# A minibinder interface on a Flavobacteriales molybdenum transporter

A tryptophan projects from a helix of the target, a molybdenum transporter from Flavobacteriales, into a site that also takes in a tyrosine, an arginine-bearing strand and a glycine-rich loop. All structures and changes in binding described here are predicted rather than measured.

Target sequence: MNYKIKSRIWIEGTNGTYLAEGRITLLKEIMITGSISSAAKKMKMSYKKAWEIIDGMNKEAKNPVVIRVSGGKGGGGTQVTDEGIKMIKLFESLNKKCQQYLDKELKKVVF

Starting minibinder, 69 residues: MDVLDKFLLLLDKLGDDEENKKLVKEAIKEAKTKNDKKYVLWMMIDLFGKKATDETKKRFDEIGKEYFN

Modelled complex:
């Protein structure tokens, strides 16, 4: 019988969650669409919820991860910044390392 | 003039997407804090900014700088 271990991590900031799987997915969808509303729709999330997530991340961040733009390519009013791209890479790297560690440890377990 | 009144005036000049206009009007009605008002601006730009005239886009930028940085 082959077992598989699943994990979920998130990073807390000073006043709440900063980064999490769902938040990274939202950033990626904004990168693709240039729009919070389009990203929220794809994720079946209300616009207000999506915006509150973005606003919360910006408050926890050293520099804004998403900024407002008035006429960028793709037609949307929002853009993921270089800081936002860096945070996506950082979170995915940490998540991957965590999963790799757990996969390795699971092989040592006797059921 | 309160920033919410400016939002209502701009909304009247925007296209004919009545569903999205209704969403914005509800957000304006419920807005109480500065952060709520910031949310309304982001919503308007996100929903309408692509099709807005250059004049309206400039007005969004002016309001953002004046009230929210």
């Amino acid at each position: 019988m082959n077992y598989k271990i699943k994990s979920r991590i998130w990073i807390e900031g000073t006043n709440g969650t900063y980064l999490a799987e769902g938040r990274i997915t939202l950033l990626k969808e904004i990168m693709i669409t240039g729009s919070i509303s389009s990203a929220a729709k794809k994720m079946k999330m209300s616009y207000k919820k999506a915006w509150e997530i973005i606003d919360g991340m910006n408050k926890e961040a050293k520099n804004p991860v998403v900024i407002r733009v008035s006429g960028g390519k793709g037609g949307g009013g929002t853009q993921v910044t270089d800081e936002g791209i860096k945070m996506i890479k950082l979170f995915e790297s940490l998540n991957k390392k965590c999963q790799q560690y757990l996969d390795k440890e699971l092989k040592k377990v006797v059921f | 003039m309160d920033v919410l009144d400016k939002f209502l005036l701009l909304l009247d000049k925007l296209g004919d997407d009545e569903e999205n206009k209704k969403l914005v009007k509800e957000a304006i009605k419920e807005a109480k804090t500065k952060n709520d008002k910031k949310y309304v601006l982001w919503m308007m730009i996100d929903l309408f900014g692509k099709k807005a005239t250059d004049e309206t886009k400039k007005r969004f930028d002016e309001i953002g700088k004046e009230y929210f940085n």

The binder's third helix lies across this site, with Trp42 against the target's Trp51. Each design is compared with the baseline, the best sequence so far, and its mutations are kept only if it ranks better.

## Along the third helix

The first design changes asparagine 35 to phenylalanine and leucine 41 to arginine, and is predicted to bind worse. Originally, Asn35 hydrogen-bonds to the target's Asp55 and Leu41 rests against its Arg68. The variant cannot be placed reliably, but phenylalanine cannot make that bond, and neighboring arginines may repel.

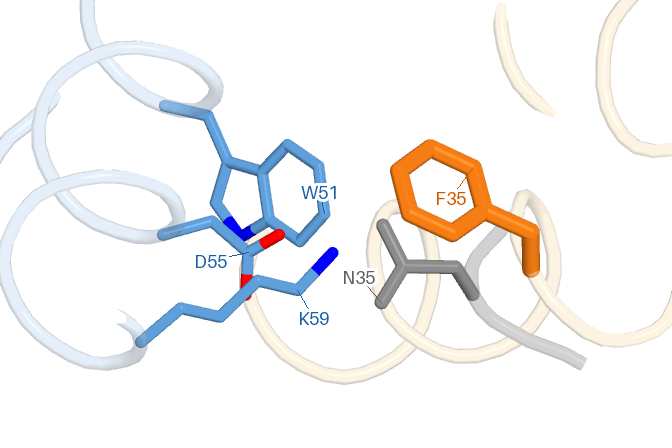
Asparagine 35 to phenylalanine, with the old side chain gray, the new one orange, and target residues Trp51, Asp55 and Lys59 blue. These views use one predicted model apiece and draw its polar contacts as dashes; the text goes by what most predictions agree on, which may be fewer bonds.

Mutating tryptophan 42 to asparagine and aspartate 46 to leucine also ranks worse. Trp42 normally spans target residues Ile36, Trp51, Val66 to Arg68 and Thr78, while Asp46 hydrogen-bonds to Ser35, Ser37 and the backbone of Ile36 and Ser37. No dependable pose emerges, perhaps because both bulk and polar pairing are removed.

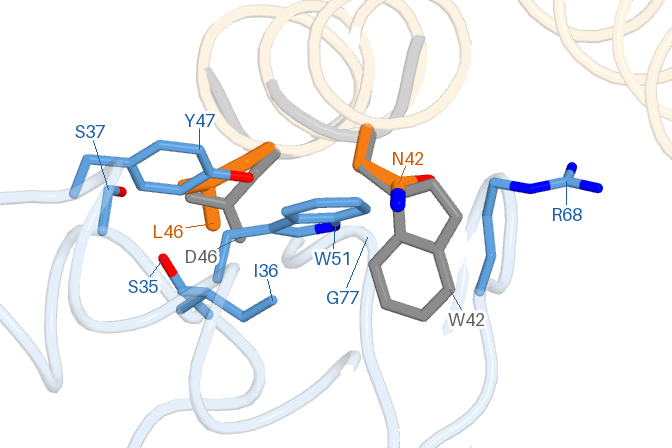
Tryptophan 42 to asparagine and aspartate 46 to leucine, overlaid on the earlier pose near target Ile36, Ser37 and Trp51.

With leucine 41 to lysine and lysine 50 to glutamine, the predicted effect is neutral. Lys41 brings a like charge near the target's Arg68, and Gln50 preserves contact with its Gly75. Gains elsewhere, including a backbone bond from binder Gly49 to target Gly76, may offset the repulsion and some lost contacts.

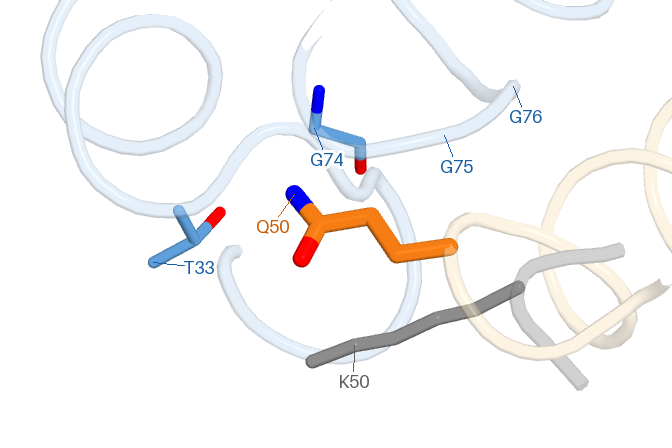
Lysine 50 to glutamine, beside target Thr33 and Gly74 to Gly76.

A design combining lysine 38 to phenylalanine with aspartate 61 to leucine scores below the baseline. Its placement is uncertain, but these nonpolar side chains cannot reproduce Lys38's salt bridge to target Asp55 or Asp61's hydrogen bond to target Ser70. Either loss could matter.

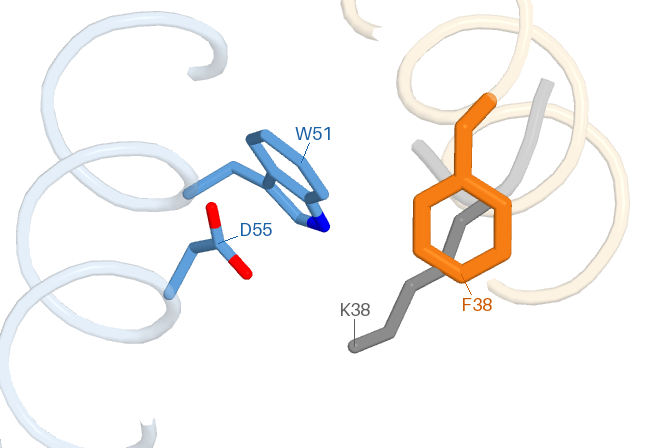
Lysine 38 to phenylalanine, with target Trp51 and Asp55.

Changing isoleucine 45 to valine and lysine 57 to valine has a positive predicted effect, and this design becomes the baseline. The smaller Val45 still meets the target's Arg68 but no longer its Gly77. Val57 lies against target Ser70 and Gly71, where lysine only grazed Ser70. This comparison alone cannot divide the credit.

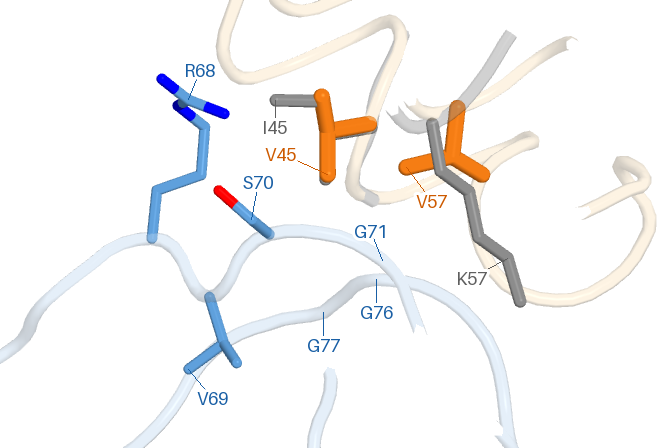
Isoleucine 45 to valine and lysine 57 to valine, near target Arg68, Ser70, Gly71 and Gly77.

## From the aromatic face to the glycine-rich loop

Mutating tyrosine 39 to aspartate ranks worse. The tyrosine ring covers the target's Tyr47, Lys48 and Trp51, whereas the variant has no trustworthy pose. A short, charged side chain probably suits this largely aromatic surface poorly, despite the nearby lysine.

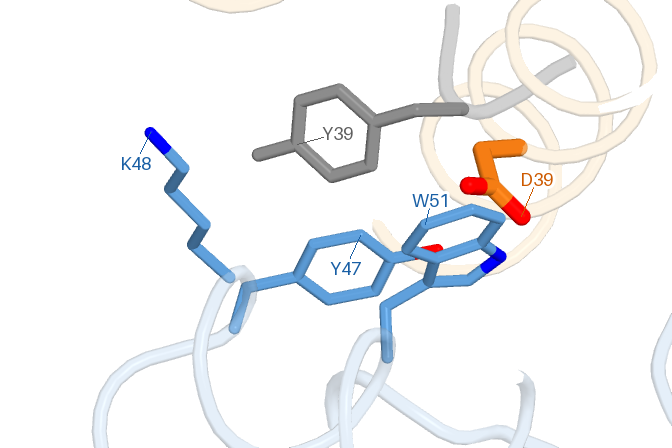
Tyrosine 39 to aspartate, overlaid on the earlier pose beside target Tyr47, Lys48 and Trp51.

The design carrying aspartate 46 to leucine and valine 57 to isoleucine is predicted to bind far worse. Baseline Asp46 hydrogen-bonds to target Ser35, Thr78 and the backbone of Ile36 and Ser37, which leucine's side chain cannot do. That seems likelier to matter than the modest enlargement at position 57, although the mutations are coupled and the pose is unresolved.

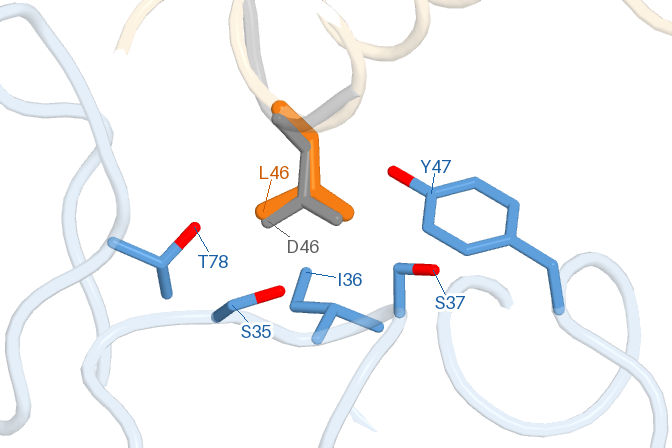
Aspartate 46 to leucine, overlaid on the earlier pose with target Ser35, Ile36, Ser37 and Thr78.

For lysine 50 to asparagine with aspartate 61 to tryptophan, the predicted effect is negative. Position 50 only skims the target's glycine-rich loop in either form. Trp61 gains packing against target Arg68, but binder Leu41 loses it, and Val57 leaves target Gly71. The large ring may therefore displace as much as it adds.

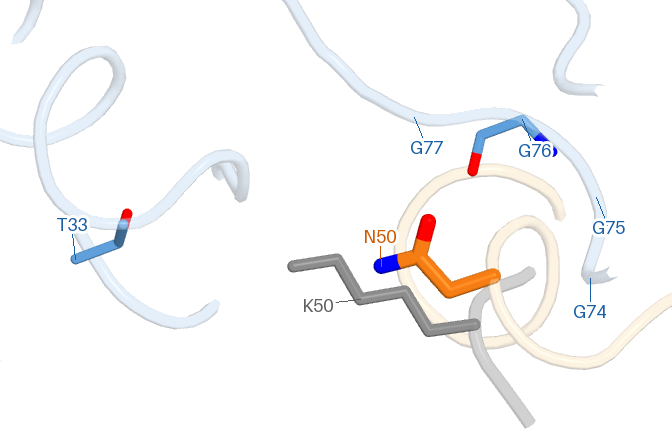
Lysine 50 to asparagine, near target Thr33 and Gly74 to Gly77.

Changing asparagine 35 to histidine and glycine 49 to tyrosine scores about level with the baseline. Position 35 exchanges a hydrogen bond to target Lys59 for one to Glu52. Gly49's backbone bond to target Gly76 gives way to tyrosine packing on Val69, Gly76 and Gly77 and bonding to the Gly71 backbone. Contacts lost by binder Leu41 and Val57 may cancel these additions.

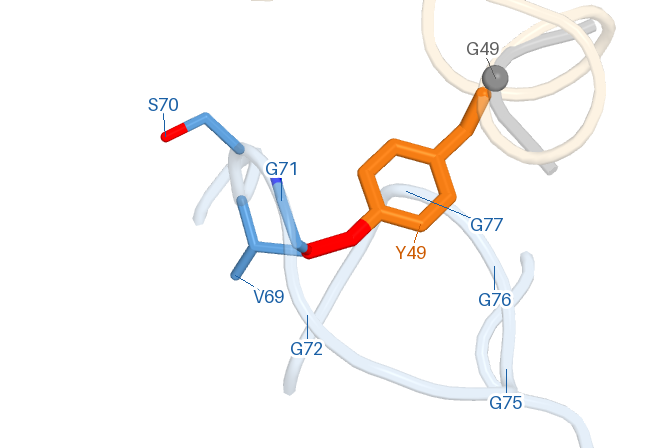
Glycine 49 to tyrosine, with target Val69, Gly71, Gly76 and Gly77.

Pairing tyrosine 39 to valine with aspartate 46 to isoleucine ranks far worse. No reliable arrangement is found. Valine plausibly covers less of the target's aromatic face, while isoleucine offers no hydrogen-bond acceptor to the backbone of its Ile36 and Ser37.

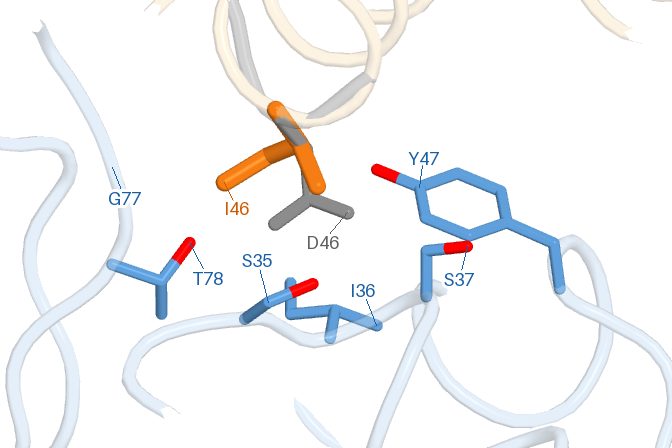
Aspartate 46 to isoleucine, overlaid on the earlier pose near target Ser35, Ile36 and Ser37.

Returning valine 57 to lysine scores above the baseline and is carried forward. Lys57 touches target Gly71 without valine's packing on Ser70, and hydrogen bonds to target Ser35 and Gly76 disappear, so the contacts do not explain the gain. The new baseline differs from the start only by Val45, which assigns the earlier improvement to that mutation.

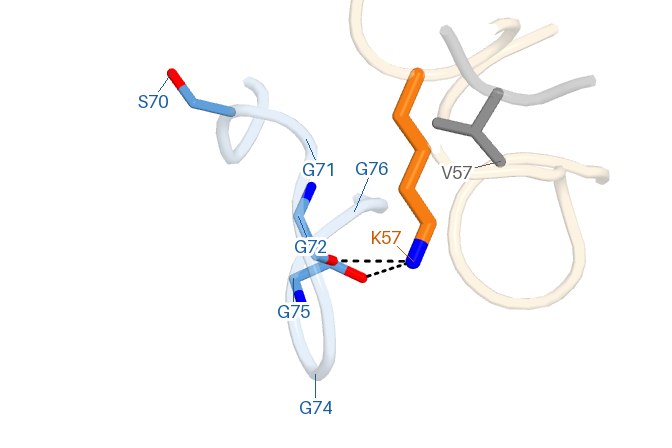
Valine 57 to lysine, beside target Ser70, Gly71 and Gly72.

## The rim and center of the site

Mutating aspartate 61 to glutamine has a strongly negative predicted effect. Asp61 only brushes the target's Ser70 and Gly71, and Gln61 makes no lasting contact. Losing a negative charge may matter, but such faint contacts do not account for so large a drop.

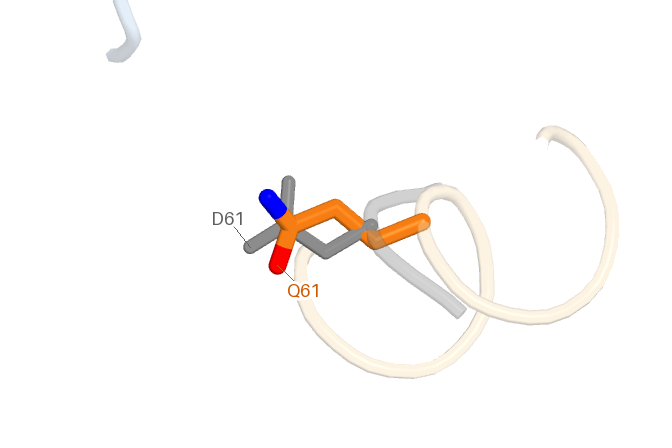
Aspartate 61 to glutamine, with the old binder overlaid on the new pose and no target residue close enough to draw.

The design with leucine 8 to asparagine and tyrosine 39 to methionine is predicted to bind far better, and becomes the baseline. Met39 meets the same target residues as tyrosine, Tyr47, Lys48 and Trp51, and the backbone of binder Met43 gains a hydrogen bond to Tyr47. Flexible, nonpolar methionine may fit this face more closely. Position 8, in the first helix, has no persistent target contact before or after, but an indirect contribution cannot be excluded.

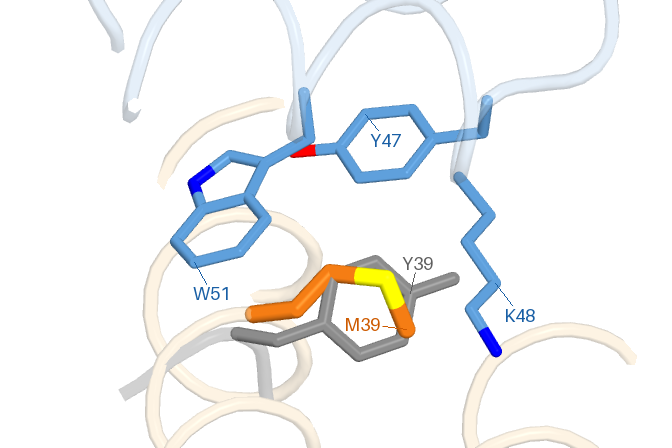
Tyrosine 39 to methionine, with target Tyr47, Lys48 and Trp51.

Changing asparagine 35 to tyrosine and leucine 41 to methionine leaves the ranking essentially unchanged. Tyr35 keeps contact with target Trp51 and adds Glu52, while Met41 takes leucine's place against Arg68. Binder Trp42 and Asp46 lose their packing with target Thr78, possibly balancing any benefit.

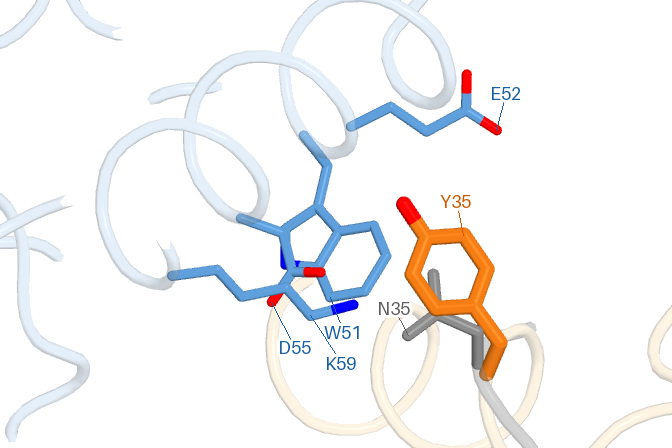
Asparagine 35 to tyrosine, near target Trp51, Glu52, Asp55 and Lys59.

Mutating aspartate 46 to asparagine scores far below the baseline. Asn46 retains the bonds to the target's Ile36 and Ser37 backbone and adds one to Ser35, but loses the Thr78 bond and packing against Ile36, Tyr47 and Thr78. Binder Trp42 also loses its backbone bond to Tyr47. Because the two side chains are similar in size, charge is the likely difference: Ile36 and Ser37 begin a helix, where free backbone NH groups favor a carboxylate.

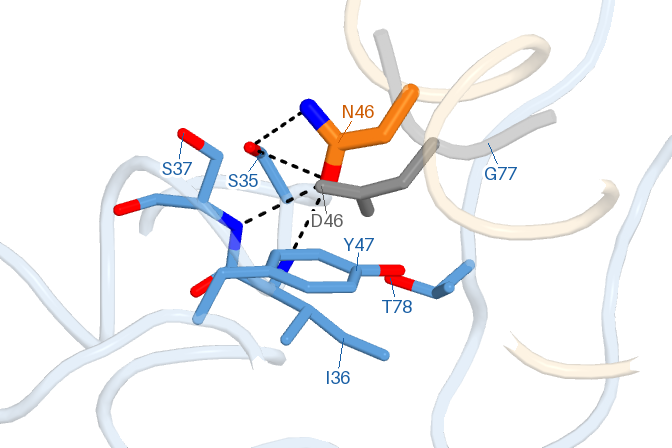
Aspartate 46 to asparagine, with target Ser35, Ile36, Ser37, Tyr47 and Thr78.

The design with glutamate 18 to lysine ranks about the same as the baseline. Neither side chain engages the target steadily from the second helix, which probably explains why charge reversal is tolerated.

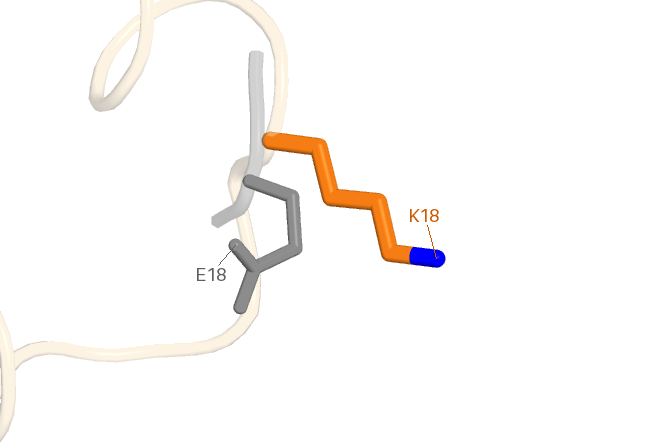
Glutamate 18 to lysine, with no target residue near enough to show.

With tryptophan 42 to alanine and aspartate 46 to asparagine, the design is predicted to bind far worse. It has no credible pose. Alanine removes the ring that reaches from target Ile36 and Trp51 to the Arg68 strand, but Asn46 is already very damaging alone, so the ring's own share is unknown.

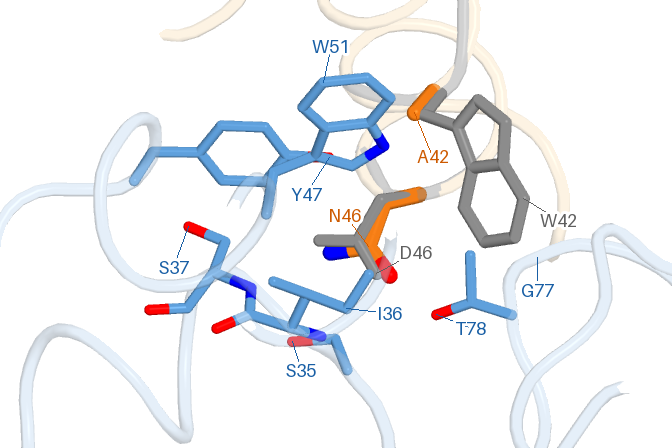
Tryptophan 42 to alanine and aspartate 46 to asparagine, overlaid on the earlier pose near target Ile36, Tyr47 and Trp51.

## The interface as a whole

The best design carries leucine 8 to asparagine, tyrosine 39 to methionine and isoleucine 45 to valine. It is predicted to bind far better than the start, and its interface is modelled with confidence.

Final sequence: MDVLDKFNLLLDKLGDDEENKKLVKEAIKEAKTKNDKKMVLWMMVDLFGKKATDETKKRFDEIGKEYFN

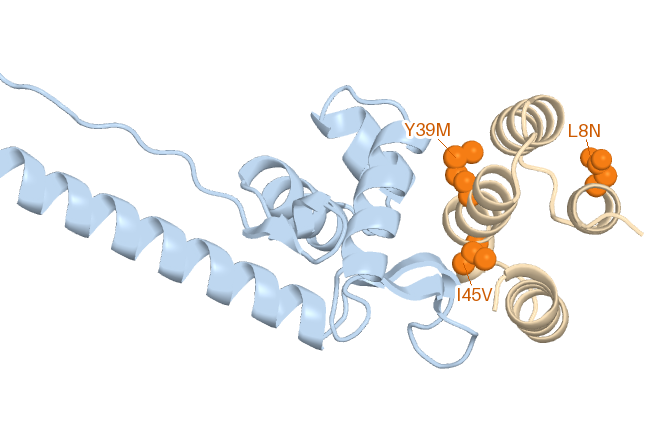
The final complex, with the target pale blue, the binder pale orange and side chains that differ from the start as orange spheres.

The predictions favor a binder whose third helix carries the interface. The clearest preference is for aspartate at position 46, facing the start of the target helix at Ile36 and Ser37. Beside it, Trp42 supplies broad packing, although it is never mutated alone. Position 39 suits a sizeable hydrophobic side chain against target Tyr47 and Trp51, with methionine ranking best in the company of Asn8, and position 45 favors valine over isoleucine against target Arg68.

Around this center, the favored binder keeps Lys38 paired with target Asp55, and Lys57 and Asp61 near the target's Ser70 and Gly71. The predictions argue against neutralizing Asp46 or Asp61, shrinking Trp42, or placing a short, charged residue at position 39. Designs that add larger rings at positions 35, 49 or 61 can gain contacts, but none is predicted to bind better.